# Fitting a nanobody to an acyl carrier protein

A methionine lies among the acidic side chains on a helical face of the acyl carrier protein from Desulfitobacterium hafniense, offering a flexible, nonpolar surface in charged surroundings. This protein is the target, and the binder is a nanobody (VHH).

Target sequence: MSVFDKVKSIVVDQLGVEEDEITLETTFADLNADSLDIVELIMALEEEFDLDIPDEDAEKIRNVGDAVNYIKENQ

Starting nanobody: QVQLVESGGGVVQPGRSLRLSCAASGFISSIKAMGWYRQAPGKQRELVASIYKILGVTNYADSVKGRFTISRDNSKNTMYLQMNSLKPEDTAVYYCATITRLTRRYLEPDHWGQGTQVTVSS

Structure prediction before any mutation:
Amino acid sequence: MSVFDKVKSIVVDQLGVEEDEITLETTFADLNADSLDIVELIMALEEEFDLDIPDEDAEKIRNVGDAVNYIKENQ
Amino acid sequence: QVQLVESGGGVVQPGRSLRLSCAASGFISSIKAMGWYRQAPGKQRELVASIYKILGVTNYADSVKGRFTISRDNSKNTMYLQMNSLKPEDTAVYYCATITRLTRRYLEPDHWGQGTQVTVSS
Repeated sequence: MSVFDKVKSIVVDQLGVEEDEITLETTFADLNADSLDIVELIMALEEEFDLDIPDEDAEKIRNVGDAVNYIKENQ
Repeated sequence: QVQLVESGGGVVQPGRSLRLSCAASGFISSIKAMGWYRQAPGKQRELVASIYKILGVTNYADSVKGRFTISRDNSKNTMYLQMNSLKPEDTAVYYCATITRLTRRYLEPDHWGQGTQVTVSS
């Protein structure tokens, strides 16, 4: 599975959205994610990819592409 | 390896306030979230409020929004629940809980305190 495929699966599960609406440009705001949704998404990404994402970096993850790029750069 | 100690419970009249404390010790660096749960007699334990390590986000049960406030003092490794405008329906044993690991079933507490009784009598 690609990093994008895994991130997409997590977004679908956490936000209850359709898989075919998710691209690298899709923002979490477009998916109506609130602050709790974002924190839970980041925690799920940490668990899936065995990462520890500091608050400074978490604040910069605003769309699916940001998440994918962060994971690729920190694996 | 995390130990949790609650305090601040008691018996109060409706409309009054209480402040619960939860002191954490042990491997506290592993804590990803903390929360307060409550259990009334014959009822299931329910989430009251939680606070997350990442970005300090808080969450509240609908029944307590606007009346209860969760906060954390990292210098003392202590979480608080300020409970205002208490109602008889708030009567329960209140438990402090932490999440130190994600078990693929997201946000399941893994450490619990002994509980502190809150009784709101009319």

Numbering runs sequentially along each chain and follows no antibody scheme. At the start, the target's methionine, M43, touches all three binding loops, through binder K32 in CDR1, Y52 in CDR2 and L102 in CDR3.

Every structure here, and every gain, loss or draw, is computed rather than measured. A script chooses the mutations, and each design is built from and compared with the baseline, the best design so far.

## The CDR2 and CDR3 contact patches

Problem: What does L55F do in the binder's CDR2?

Solution: The modelled interface is essentially unchanged, so the starting design remains the baseline. Binder L55 rests against target D55 and E59, with a backbone hydrogen bond to D55. The phenylalanine lies against target A58 and E59 without that bond, apparently an even trade.

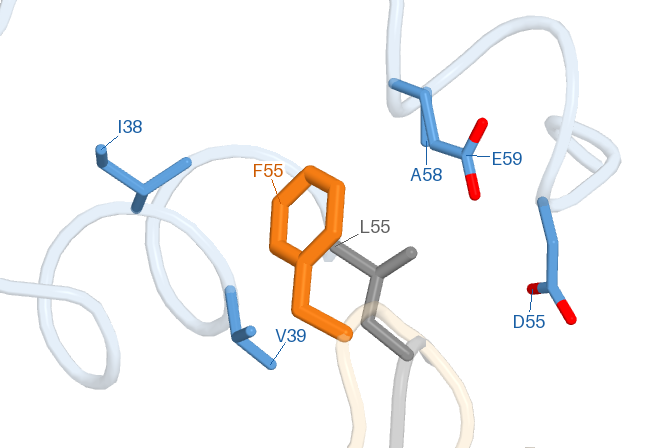
Binder L55F near target V39, D55, A58 and E59, with the old side chain gray, the new one orange and target residues blue. In every panel, a dashed line is a polar contact in that particular model; the discussion ignores those that don't recur across predictions.

Problem: How does L102V/R105K in CDR3 fare?

Solution: The modelled interface improves, and both mutations enter the baseline. The smaller binder V102 still meets target M43, while K105 only grazes target Q14, where R105 had no steady partner. Between them, binder R104 gains a hydrogen bond to target S9, a backbone hydrogen bond to Q14 and a salt bridge with E48. A better-seated R104 may explain the gain, though neither mutation can be credited alone.

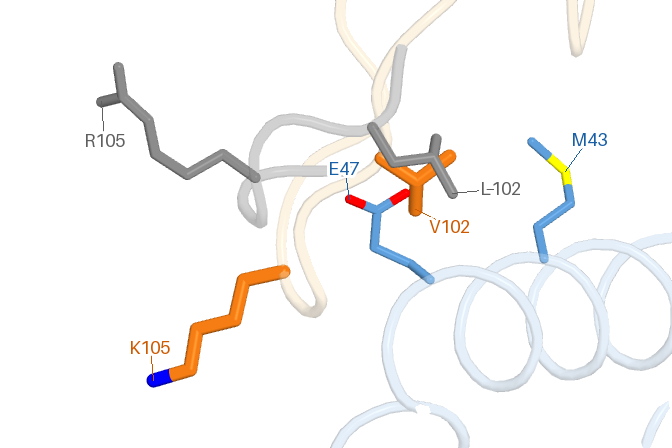
Binder L102V/R105K, with target M43 and E47.

Problem: What follows from K53V/L55K?

Solution: The modelled interface deteriorates sharply, and the pair is dropped. In the baseline, binder K53 just brushes target D55, while L55 lies against D55 and E59. The variant cannot be placed reliably, so its contacts are unknown. Lysine might seem suited to these acids, but position 55 may depend more on nonpolar packing.

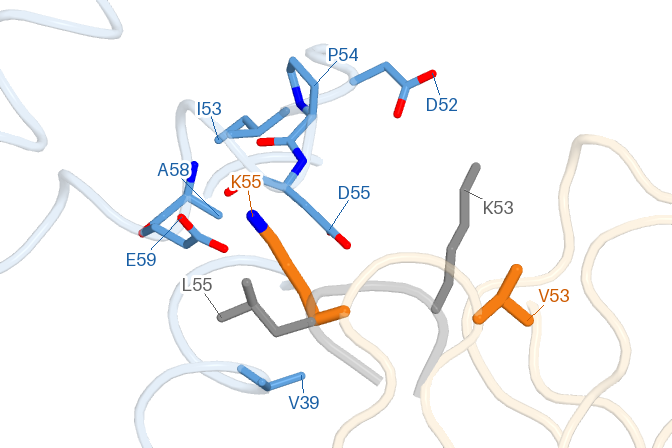
Binder K53V/L55K laid onto the earlier design's pose, near target D52, D55, A58 and E59.

Problem: What happens with L55I/R104T?

Solution: A large deterioration of the modelled interface leaves the baseline as it is. No dependable pose emerges. Isoleucine branches closer to the backbone than binder L55, which may alter the fit against target D55. Threonine has neither the reach nor the charge that lets binder R104 form salt bridges with target D13 and E48.

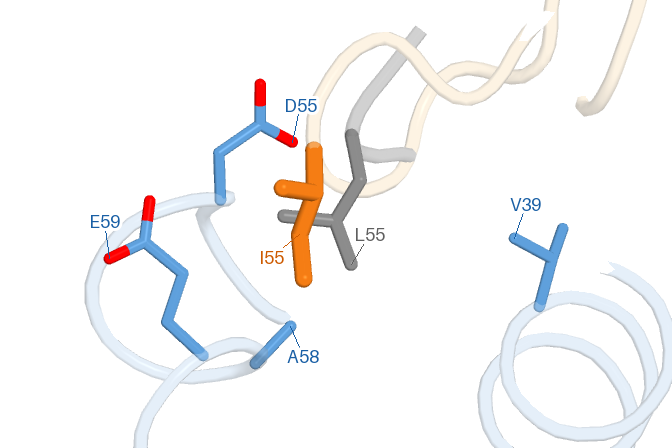
Binder L55I beside target V39, D55, A58 and E59.

Problem: How does I54F/R104D compare with the baseline?

Solution: The modelled interface deteriorates, and neither mutation is kept. Binder I54 nestles against target V39, I42 and M43, where a rigid ring may fit less easily. Aspartate at 104 cannot replace arginine's salt bridges to target D13 and E48. With the new pose uncertain, either mutation could be responsible.

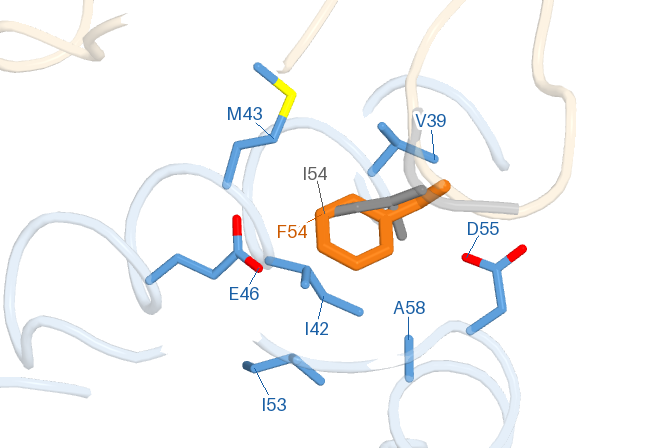
Binder I54F among target V39, I42, M43 and E46.

## CDR1 and the acidic rim

Problem: What is the effect of K32L alone?

Solution: This design makes the modelled interface deteriorate, so lysine stays. In the baseline, binder K32 touches target M43 and forms a salt bridge with E46. Leucine preserves only the methionine contact, and the bridge from binder R104 to target E48 also disappears. Lost charge pairing is a likely cause.

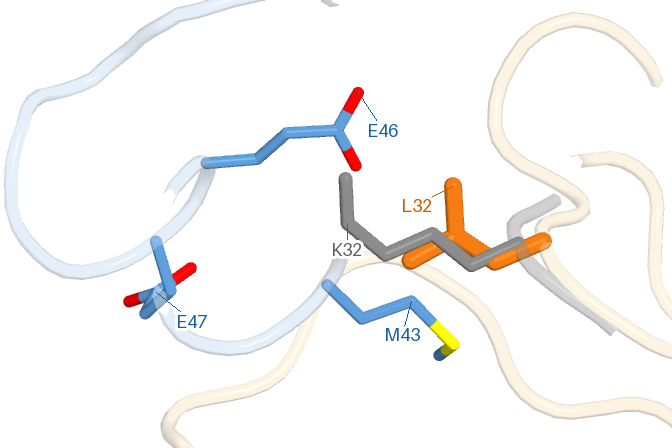
Binder K32L with target M43, E46 and E47.

Problem: Where does L55N/R104F lead?

Solution: The modelled interface deteriorates greatly, and the baseline stands. Asparagine puts a polar amide where binder L55 leans on target D55 and E59. Phenylalanine could in principle cover target I10 as R104 does, but it cannot form salt bridges. These are chemical inferences, since the variant has no trustworthy pose.

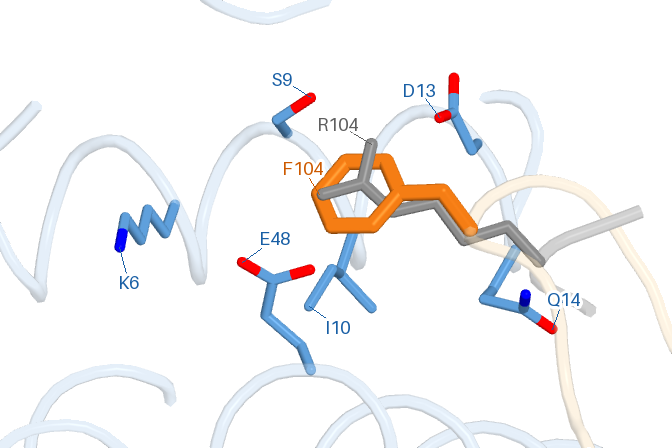
Binder R104F near target S9, I10, D13, Q14 and E48.

## Around the target's central helix

Problem: What comes of I54R/R104Q?

Solution: The modelled interface deteriorates severely, and the design is set aside. A long, charged side chain replaces binder I54 beside nonpolar target V39, I42 and M43. Glutamine at 104 can form hydrogen bonds but offers no charge to target D13 and E48. The pose is too uncertain to show which matters more.

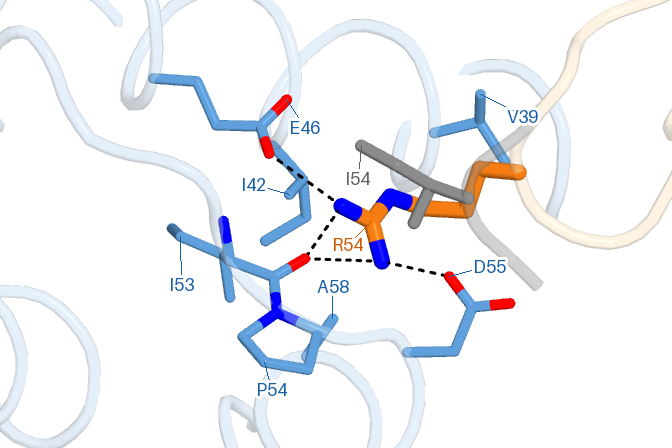
Binder I54R with target V39, I42, E46 and D55.

Problem: How does the interface respond to I54V/L55N?

Solution: In the model it deteriorates steeply, and both mutations are discarded. Valine shortens the binder side chain facing target V39, I42 and M43, while asparagine replaces the leucine against D55 and E59. A reliable pose is lost even with binder R104 present, suggesting that this part of CDR2 matters in itself.

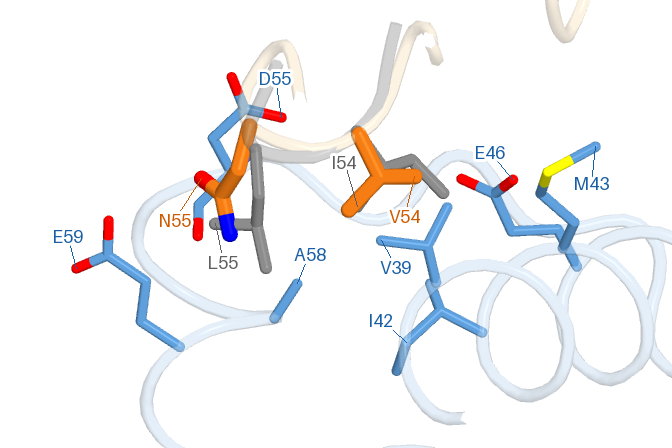
Binder I54V/L55N near target V39, I42, M43, D55 and E59.

Problem: What does Y52W/R104N bring?

Solution: The modelled interface deteriorates by a wide margin, so the baseline holds. Binder Y52 covers target L36, V39 and M43 and hydrogen-bonds to E40. Tryptophan is bulkier and lacks the hydroxyl, while asparagine removes the charge of binder R104. Either could hurt, and no clear pose is available to separate them.

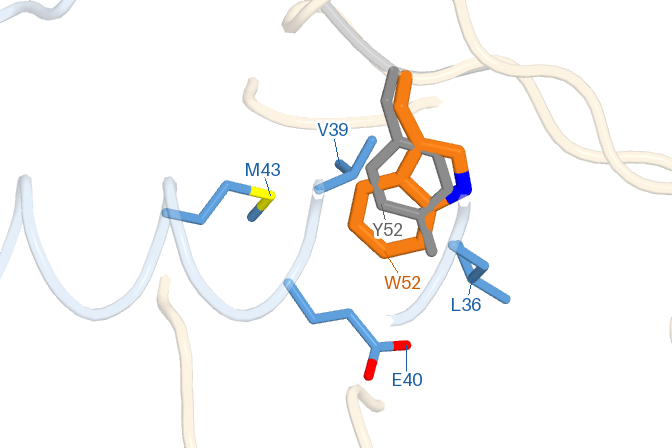
Binder Y52W beside target L36, V39, E40 and M43.

Problem: What does I54T do by itself?

Solution: It improves the modelled interface and joins the baseline. Binder T54 keeps isoleucine's contacts with target V39 and I42 but no longer reaches M43. Threonine is similarly branched, yet smaller and more polar, which may suit a nonpolar patch bordered by acids. The contacts alone do not explain the gain.

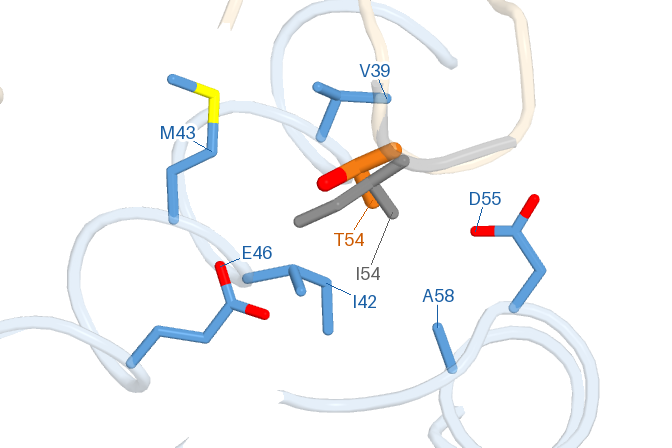
Binder I54T with target V39, I42, M43 and E46.

Problem: What is the result of L55F/V57L?

Solution: The modelled interface improves greatly, making this design the baseline. Binder F55 retains leucine's current contacts with target V39, D55, A58 and E59, including the backbone hydrogen bond to D55. The longer L57 adds target L36 to valine's contacts with S35 and V39, while binder N59 lets go of L36. In CDR3, binder R101 gains a salt bridge with target E47, and binder L107 reaches target M43.

Fuller nonpolar coverage plausibly helps. L55F alone is neutral in the starting design, but the background has since changed, so V57L cannot take sole credit.

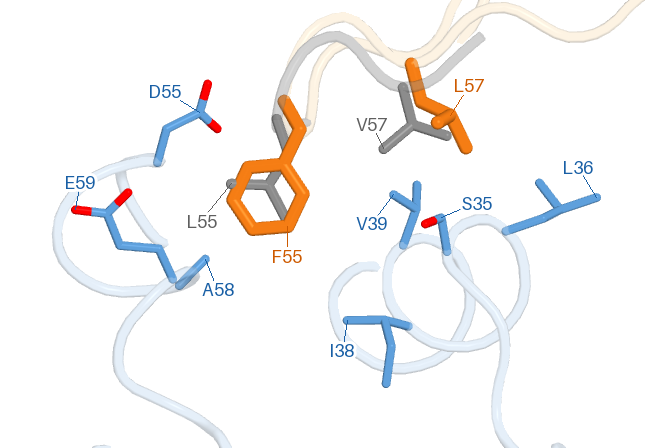
Binder L55F/V57L with target S35, L36, V39, D55, A58 and E59.

Problem: How does Y52L turn out?

Solution: The modelled interface deteriorates sharply, and tyrosine is retained. Binder Y52 spans target L36, V39 and M43, whereas the leucine variant finds no convincing pose. Since Y52 has no hydrogen bond to target E40 in this baseline, its broad aromatic ring is probably what leucine fails to replace.

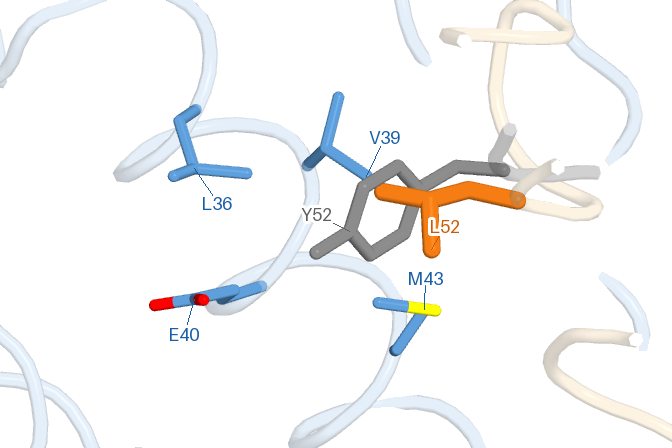
Binder Y52L near target L36, V39, E40 and M43.

## CDR3 and its partners in CDR2

Problem: What happens under F55G/R104Y?

Solution: Deterioration of the modelled interface is severe, and the baseline is kept. Glycine removes the binder ring lying against target V39, D55, A58 and E59 and may loosen the loop. Tyrosine cannot reproduce R104's salt bridges with target D13 and E48. The variant's own contacts cannot be assigned with confidence.

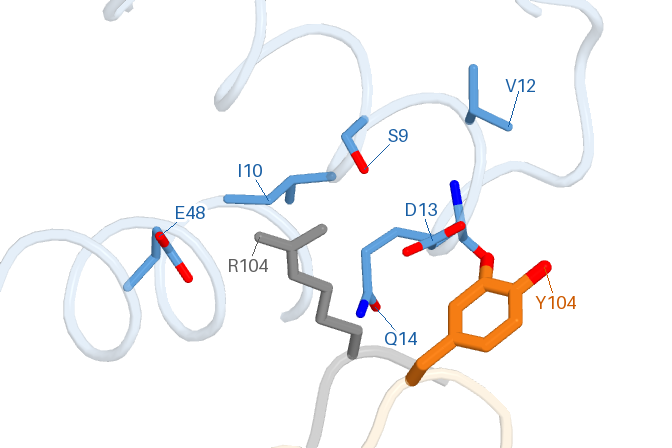
Binder R104Y beside target S9, I10, D13, Q14 and E48.

Problem: What difference does T103D make?

Solution: The modelled interface improves, and the mutation is carried forward. Binder T103 only skims target Q14, and D103 has no lasting contact with the target, so direct contacts do not account for the result. An effect on the shape of CDR3 is possible but unproven.

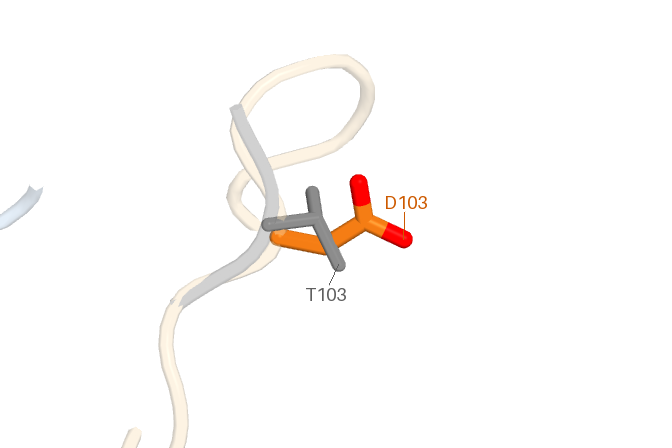
Binder T103D, with no target residue close enough to be drawn.

Problem: How does T54R/L107V perform?

Solution: The modelled interface deteriorates, and the pair is left behind. Binder R54 keeps threonine's contacts with target V39 and I42, and adds packing against A58, salt bridges with E46 and D55, and a hydrogen bond to the backbone of I53. Binder K32 also regains target M43, and binder Y52 touches and hydrogen-bonds to target E40.

Against this, binder V107 keeps target E40 but loses M43, binder V102 leaves target E47, and binder R104 stops packing against target D13. Lost packing or the cost of burying charge may outweigh the new bonds, but the contacts do not settle it.

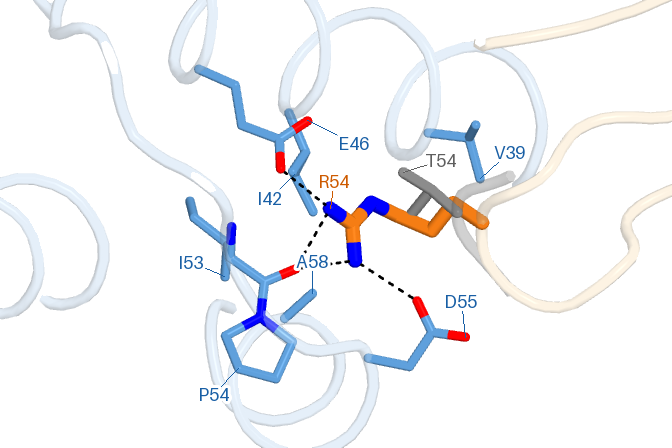
Binder T54R among target V39, I42, E46, I53, D55 and A58.

Problem: What does Y52N/R104Y produce?

Solution: The modelled interface deteriorates greatly, and neither mutation is adopted. Asparagine lacks the ring that binder Y52 lays across target L36, V39 and M43, and tyrosine lacks the charge that R104 presents to target D13 and E48. Both losses may contribute, though no reliable pose confirms this.

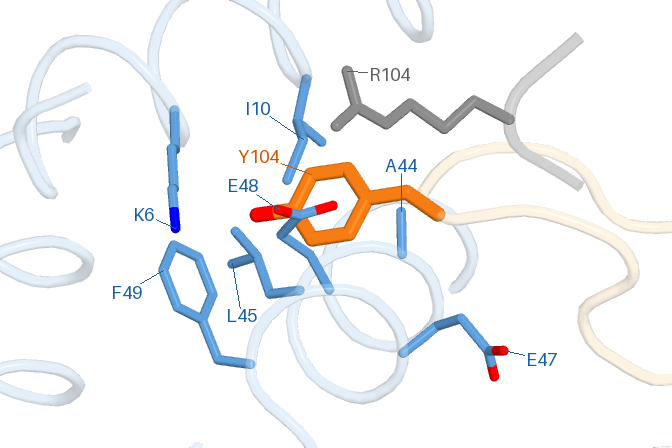
Binder R104Y laid onto the earlier design's pose, near target K6, I10, E47 and E48.

## The whole interface

The best design overall combines I54T/L55F/V57L/L102V/T103D/R105K. Its modelled interface is greatly improved over the start and is predicted with confidence.

Final nanobody: QVQLVESGGGVVQPGRSLRLSCAASGFISSIKAMGWYRQAPGKQRELVASIYKTFGLTNYADSVKGRFTISRDNSKNTMYLQMNSLKPEDTAVYYCATITRVDRKYLEPDHWGQGTQVTVSS

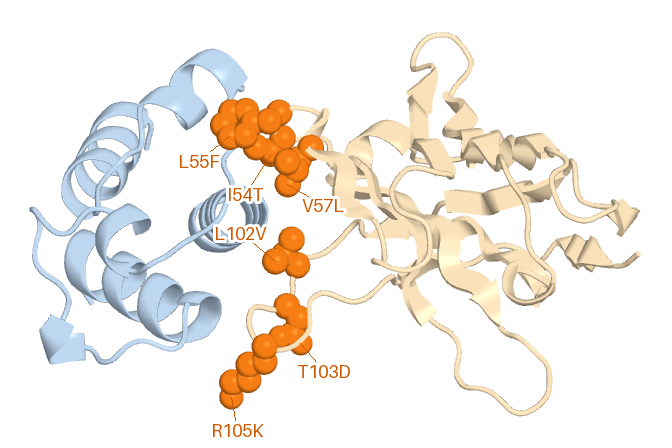
The final complex, with the target pale blue, the binder pale orange and the side chains that differ from the start as orange spheres.

The predictions favor a binder that covers the target's nonpolar strip of L36, V39, I42 and M43. In CDR2, that means tyrosine at 52, a compact threonine at 54, and phenylalanine at 55 together with leucine at 57. Binder F55 also extends to target A58 and E59 and holds a backbone hydrogen bond to D55. From CDR3, nonpolar V102 and L107 close around target M43.

Around this strip, the predictions favor positive side chains placed to meet particular acids: binder K53 with target D52, R101 with target E47, and R104 with target D13 and E48. They also prefer lysine to leucine at binder position 32 and aspartate to threonine at 103, although neither makes a steady contact in the final model.

The clearest change to avoid is giving up the ring of binder Y52. Every design that replaces R104, or puts glycine or a polar residue at 55, also deteriorates in the model, though each carries a second mutation. Acidic as the target is, extra positive charge is no general remedy: the predictions disfavor the designs with arginine at binder position 54 or lysine at 55, and favor close, uncharged packing there.